Client: An arginine on one of the target's helices meets four binder side chains at once, two acidic and two hydrophobic. The target is a PTS EIIA type-2 domain-containing protein from Alphaproteobacteria.

Its sequence is: MNINDMLSDDAFLVNFKGTSKKQVLEELSKLAESKIGINSRSLLENLTKREKLGSTAVGNGIAIPHANVTNIDKPYVFVSTLVNGLDFNSSDDIPVDIIFLLIAPDNKGSEHLQALALISRLLRNKELTTKLRGCKSKESALAVISQSIREEAA

The starting 94-residue minibinder is: DVEYFKWVLEDGGKREEFDFELVLLDDDDDDDDDDYYEIRVRVSDEYLDEVVEYLAKILEYNKAKELNATIFDDGDDFLIIAEFKTSKEFEYFN

Here is the predicted structure of the unmutated complex.
Amino acid sequence: MNINDMLSDDAFLVNFKGTSKKQVLEELSKLAESKIGINSRSLLENLTKREKLGSTAVGNGIAIPHANVTNIDKPYVFVSTLVNGLDFNSSDDIPVDIIFLLIAPDNKGSEHLQALALISRLLRNKELTTKLRGCKSKESALAVISQSIREEAA
Amino acid sequence: DVEYFKWVLEDGGKREEFDFELVLLDDDDDDDDDDYYEIRVRVSDEYLDEVVEYLAKILEYNKAKELNATIFDDGDDFLIIAEFKTSKEFEYFN
């Protein structure tokens, strides 16, 4: 399993200008619907329920919102960078400006956790997160992530 | 209401131990036959994949559902927190 297999070509909201957690989760849910055909309202409901159980902010301005969905055969990742940091109730009090949305199959619990681990390790890389924050297009964001994955594999 | 269990990994002649914290969360809803658990484990970058694989096996064996997992970057280590429900009494293995 690697992140390139989970990340579709057009799975980015770069420099998103939203002002609330709900707004960005809603836009990412609509993007997921447009790209993989899942129900965006159902996904947003699941993401909202997950956030109520505890923040998905993992530190250093990064959040990994996640939900299981039916009728997909593998995990998918959607990425947003934010113009302004948003309050995700993070434990380190740093506003979130990088979001990796993870959507996983409902019937493959091990893939969910393995995908979270891959994303968490990738985003520990400060060079990557710095470059992501500087990206102005989805093409550059995809290139930065792909390069970082290749360097980890070497 | 906290239980600890160990998992031992022997790899390349080295022995590594990982302490898992298991908590039965207070969810006595009679309309829900499932118990609600939380597992916590701390792991270095080097062993993250192995610990995640073991945790995934434990969760599958225990028929975990409604899994909520978070992996925090806690300085030198990752902290994995997995919350789940199951109707099965929790069991672990090495």

Consultant: That is target Arg121, and the four are binder Asp45, Leu48, Asp49 and Phe78. Every structure and change in binding we discuss is predicted, with nothing measured.

Client: In the binder, Leu48 rests on target Ala117 and Arg121, Ala69's backbone hydrogen-bonds to target His66, and Thr70 bonds to target Arg50. What do substitutions L48F, A69K and T70I do?

Consultant: Computed binding goes down. The binder shifts, both hydrogen bonds disappear, and Ile70 takes binder Ile71's place on target Leu116 and Ala117. The new hydrophobic side chain may pull the strand out of position.

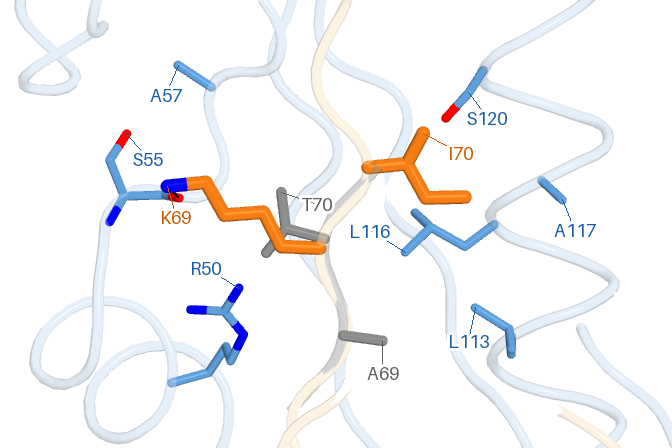
T70I and A69K near target Arg50 and Leu116, with old side chains gray, new ones orange and target residues blue. The close-ups each come from a single predicted structure, whose polar contacts are dashed; the text follows the consensus of the predictions, so the two can differ.

Client: And A69F, I71K, F72M and D73E? Besides Ala69's bond, Ile71 covers target Leu116, Ala117 and Ser120, Phe72 touches target Val58, and Asp73 pairs with target Arg124.

Consultant: That variant scores far below the start, with no reliable binding arrangement. Burying lysine in a largely nonpolar patch is one plausible cause.

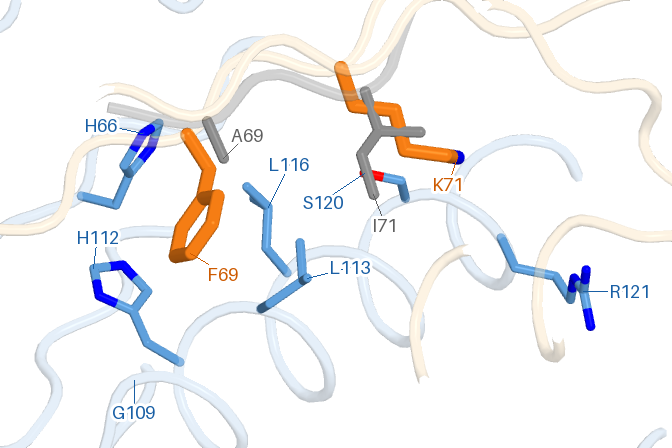
A69F and I71K near target His66, Leu116 and Ser120.

Client: What about D45W, F72L and F78E? Asp45 forms a salt bridge with target Arg121, Phe72 meets target Val58, and Phe78 lies across target Ser120, Arg121 and Arg124.

Consultant: It comes out far behind in the prediction. The binder moves, Trp45 reaches target Arg124, and Glu78 finds no lasting contact. Charge apparently cannot replace a ring lying against the arginines.

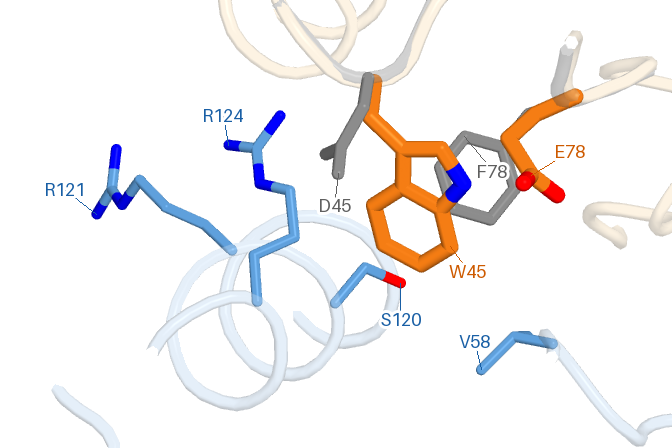
D45W and F78E near target Arg121 and Arg124, with the old binder laid onto the new pose.

Client: Asp49 also pairs with target Arg121. Suppose D49E joins A69D and F78Q, at the His66 bond and that ring?

Consultant: Computed binding drops sharply. Glu49 keeps the salt bridge and Asp69 bonds to target His112, but Gln78 only grazes the helix. Lost aromatic packing probably contributes.

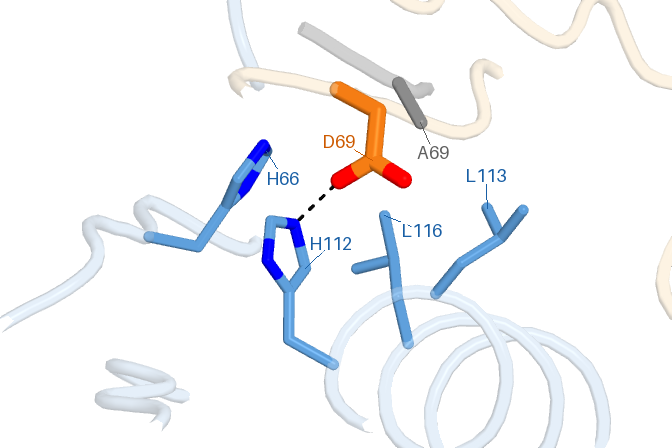
A69D near target His66, His112 and Leu113.

Client: How do D49N, L55R and D76M fare? Asp49 has its salt bridge, Leu55 sits against target Leu113, and Asp76, in a loop, skims target Arg124.

Consultant: Far below the start, with no dependable placement. Removing an acid and adding an arginine likely suits this positive, partly hydrophobic helix poorly.

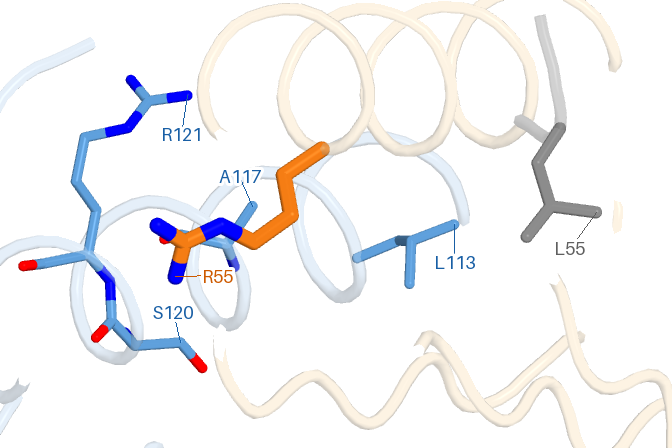
L55R near target Leu113 and Ala117, with the variant laid onto the earlier design's pose.

Client: Take L55W, F72L and D77Q. The first two positions touch target Leu113 and Val58, and Asp77's backbone bonds to target Arg124.

Consultant: The prediction puts it far behind. All three contacts fade or vanish, so even the larger tryptophan seems to add no useful packing.

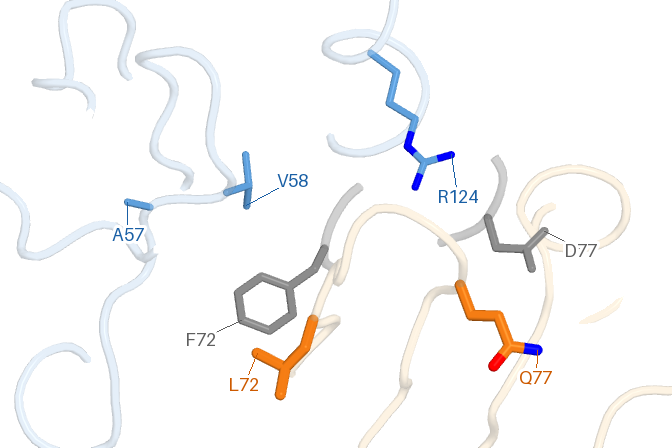
F72L and D77Q near target Val58 and Arg124.

Client: What of L48E, T70E, D73F and D76S? Leu48 covers target Ala117, Thr70 bonds to target Arg50, and both aspartates lie by target Arg124.

Consultant: Computed binding goes down steeply, and the complex is too uncertain to read. A charge at Leu48's packed position may be costly.

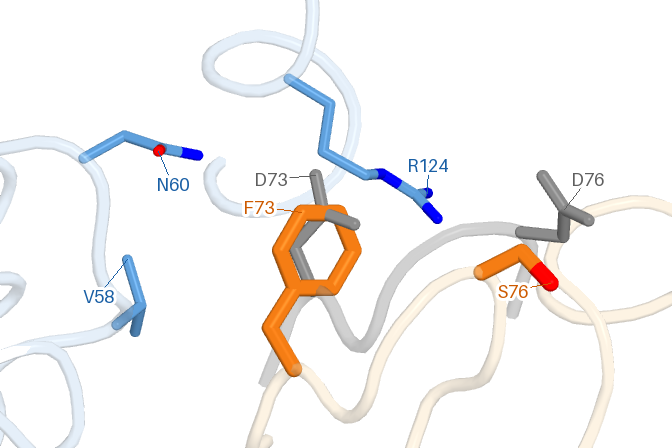
D73F and D76S near target Val58, Asn60 and Arg124.

Client: And L67F, A69S and D76N? Leu67 has no stable contact, Ala69 bonds to target His66, and Asp76 brushes target Arg124.

Consultant: This scores below the start. Phe67 gains target His112, and Ser69's backbone bonds to target Arg50 as well as His66, so the contacts don't explain the decline.

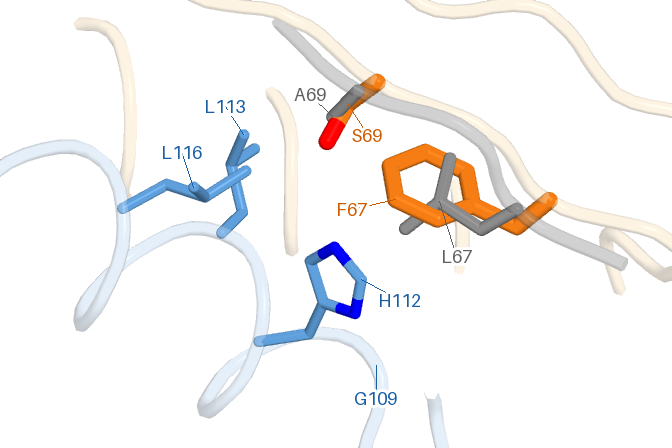
A69S and L67F near target His112 and Leu113.

Client: Consider L48I, V52I, D74A and F78L. Leu48 and Phe78 both meet target Arg121, Val52 contacts target Leu113, Gln114 and Ala117, and Asp74 has no regular partner.

Consultant: It falls far behind in the prediction. Ile52 keeps its contacts, but Ile48 and Leu78 hardly reach the target. Shape seems to matter there beyond hydrophobicity.

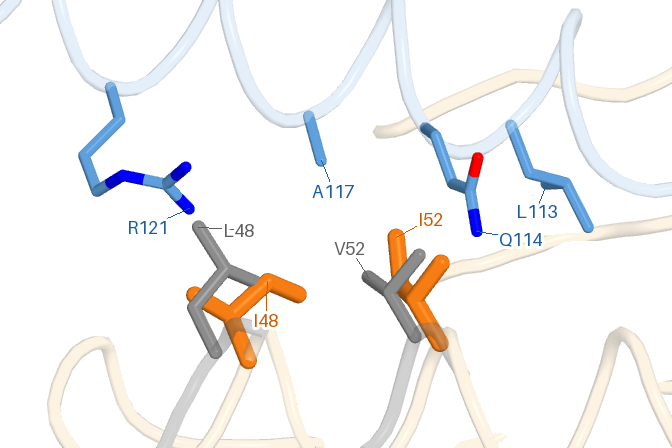
V52I and L48I near target Leu113, Ala117 and Arg121.

Client: What happens with D45E, I71M, D76E and D77Q? Asp45 pairs with target Arg121, Ile71 covers the patch around target Leu116, and the other two border target Arg124.

Consultant: Computed binding goes far down. Met71 covers the same patch and Glu45 moves its salt bridge to target Arg124. Binder position 77 loses its backbone bond and Phe72 leaves target Val58, which may explain part of it.

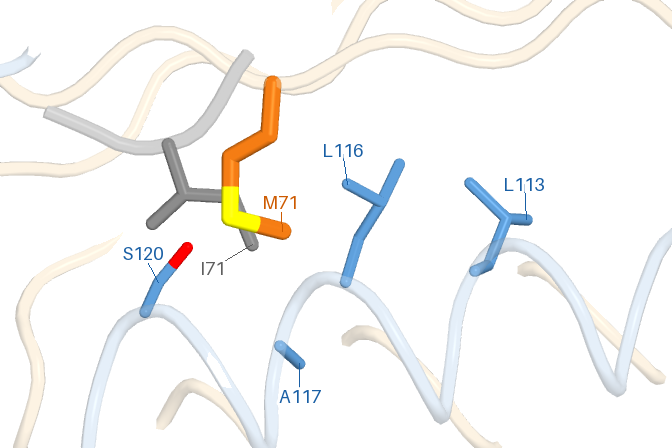
I71M near target Leu116, Ala117 and Ser120.

Client: Asn68 leans on target Arg50 and Leu53, while binder Asp73, Asp77 and Phe78 all engage target Arg124. What about N68M, D73F, D77P and F78Y?

Consultant: The variant scores below the start. Phe73 makes a backbone-to-backbone hydrogen bond with target Val58 and reaches Ile62 and Leu123 there. However, Pro77 loses contact and Tyr78 keeps only target Arg124, perhaps outweighing that gain.

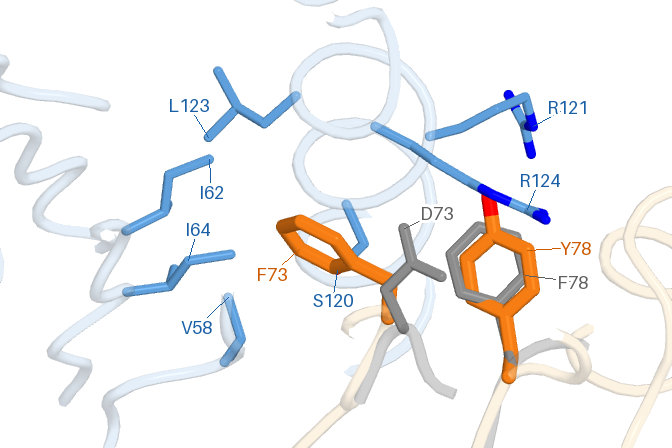
D73F and F78Y near target Val58, Ile62 and Arg124.

Client: And V52A, L55Q, L67F and A69N? Val52 and Leu55 share target Leu113, Leu67 lacks a partner, and Ala69 bonds to target His66.

Consultant: It lands far behind, with no trustworthy complex predicted. Stripping hydrophobic surface from the binder's helix is a likely factor.

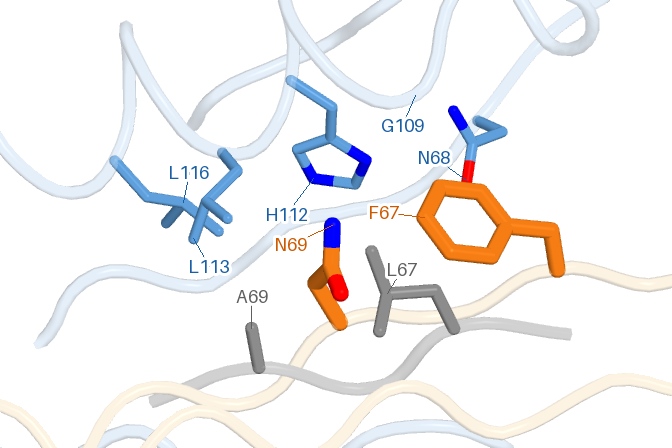
A69N and L67F near target Gly109, His112 and Leu113.

Client: How about V52T, D73W and D76G? Val52 sits on the target helix, Asp73 pairs with target Arg124, and Asp76 just reaches it.

Consultant: Computed binding goes down. Trp73 spreads from target Val58 to Leu123 and bonds to target Ser120, but Thr52 retains only target Ala117, and binder Asp45 loses its salt bridge. Those losses may dominate.

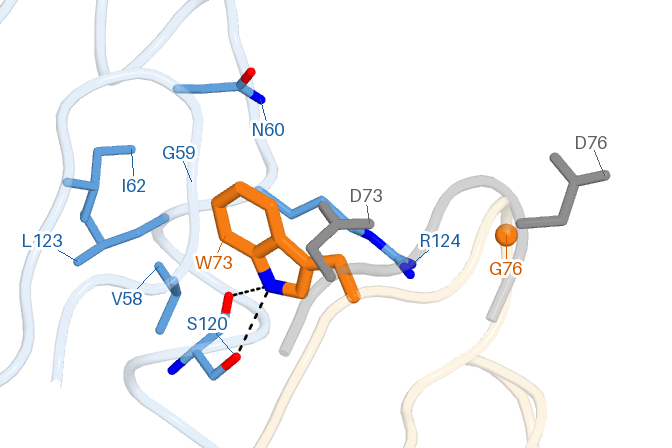
D73W and D76G near target Val58, Ser120 and Arg124.

Client: What do D45E, F72Y and D73L give? The aspartates pair with target Arg121 and Arg124 respectively, and Phe72 touches target Val58.

Consultant: This comes out ahead in the prediction and becomes the running best, so all three carry forward. Glu45 bridges to target Arg124 and Tyr72 stays on target Val58. Leu73 nestles against target Val58, Ser120 and Arg124, with a backbone bond to Val58. Plausibly leucine adds packing while Glu45 takes over the charge pairing, though no substitution is isolated.

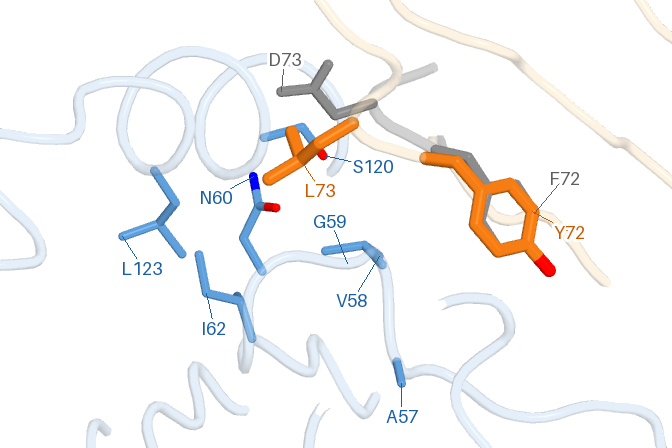
D73L and F72Y near target Val58, Ile62 and Ser120.

Client: From there, what about V52I, T70E and F78D? Val52 touches target Leu113 and Gln114, Thr70 bonds to target Arg50, and Phe78 spans target Arg121 and Arg124.

Consultant: It scores far below the running best, without a credible docking arrangement. Losing the ring is again a reasonable suspect.

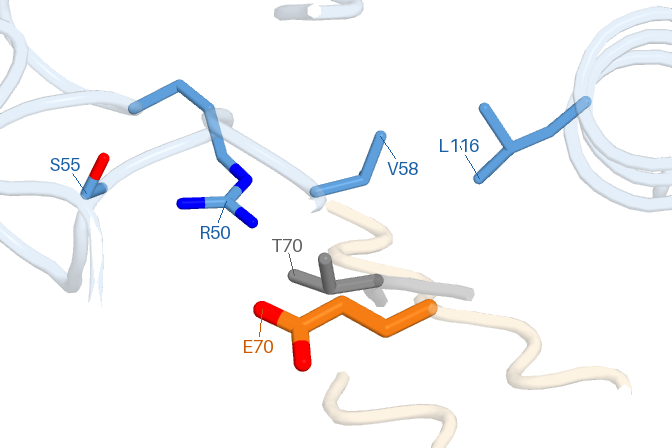
T70E near target Arg50, Ser55 and Val58.

Client: And E45Y, L48A, G75Y and F78D? Glu45, Leu48 and Phe78 surround target Arg121, while Gly75 grazes target Arg124.

Consultant: Computed binding falls a long way, and the binder's position is unresolved. The target's arginines probably lose too much, an acid and two packing partners together.

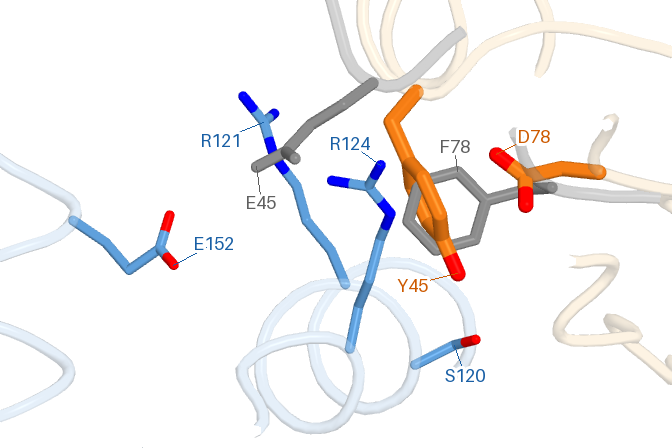
E45Y and F78D near target Arg121, Arg124 and Glu152.

Client: Suppose L48A, A56G and D76N. Leu48 covers target Ala117 and Arg121, Ala56 meets target Ser110, and Asp76 skims target Arg124.

Consultant: The prediction leaves it far behind the running best. Asn76 gains a hydrogen bond to target Arg124, but Ala48 and Gly56 scarcely make contact. They likely leave gaps, and glycine may loosen the helix.

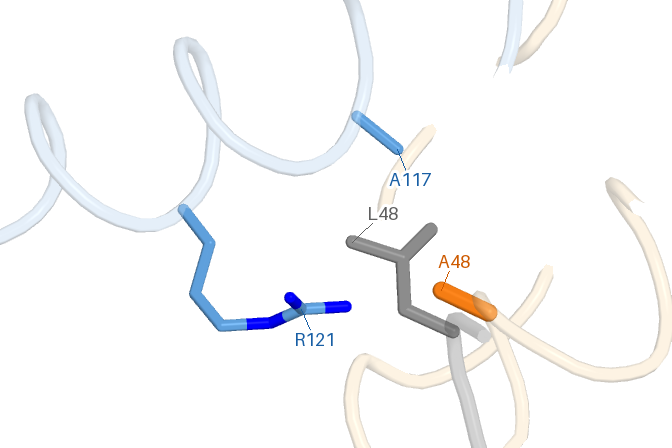
L48A near target Ala117 and Arg121.

Client: What about D27R, A56I, L59A and N68D? Asp27 and Leu59 have no lasting target contact, Ala56 meets target Ser110, and Asn68 bonds to target Arg50 and touches target Leu53.

Consultant: Computed binding goes up, making this the running best. Asp68 forms a salt bridge with target Arg50 and a hydrogen bond with target His66. Ile56 extends to target Gln114, which also bonds to binder Glu53. Arg27 and Ala59 stay out of contact, so the other two are likelier contributors, though untested alone.

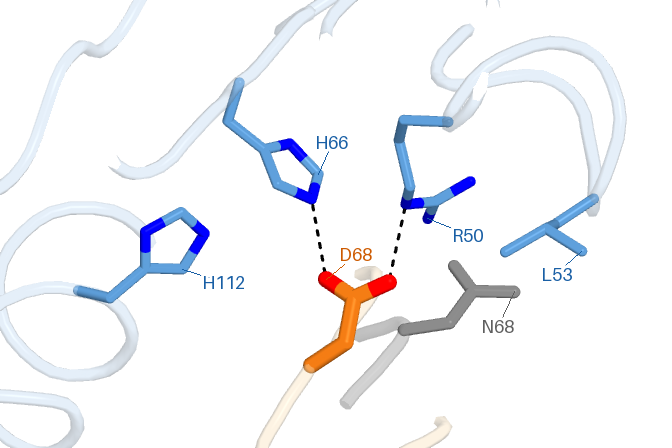
N68D near target Arg50, Leu53 and His66.

Client: Which design is best overall?

Consultant: That one, carrying D27R, D45E, A56I, L59A, N68D, F72Y and D73L. Its predicted binding is far above the start's, and its interface is modelled with confidence.

Its sequence is: DVEYFKWVLEDGGKREEFDFELVLLDRDDDDDDDDYYEIRVRVSEEYLDEVVEYLIKIAEYNKAKELDATIYLDGDDFLIIAEFKTSKEFEYFN

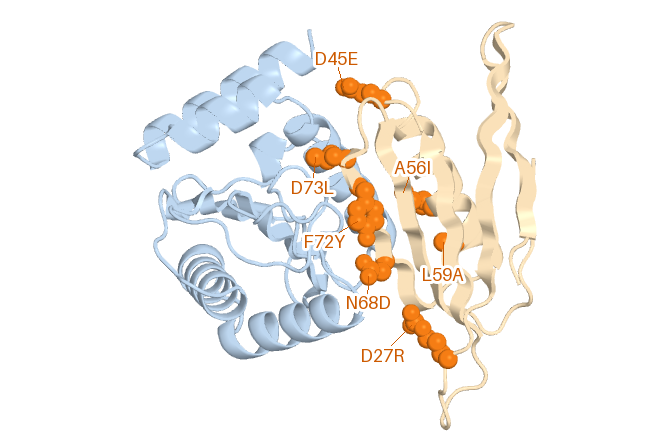
The whole final complex, with the target pale blue, the binder pale orange and side chains that differ from the start as orange spheres.

Client: So what does this target want from a binder?

Consultant: The predictions favor closely fitted hydrophobic side chains along the target helix from Ser110 to Arg124: Leu48, Val52 and Ile56 from the binder's helix, and Ile71 and Phe78 from its strands. Binder Tyr72 and Leu73 extend that packing to the target's Val58 loop.

They also favor acids around that core, with binder Glu45 and Asp49 facing target Arg121, Glu45 also reaching target Arg124, and Asp68 facing target Arg50. Small residues at binder positions 69 and 70 keep hydrogen bonds to target His66 and Arg50.

They argue against replacing binder Phe78, Leu48, Leu55 or Ala69, burying charge at 71, or making 52 smaller or polar. Large rings at 73 can add contacts, yet appear only in variants that score lower. Since substitutions always come in groups, each preference is an inference from combinations.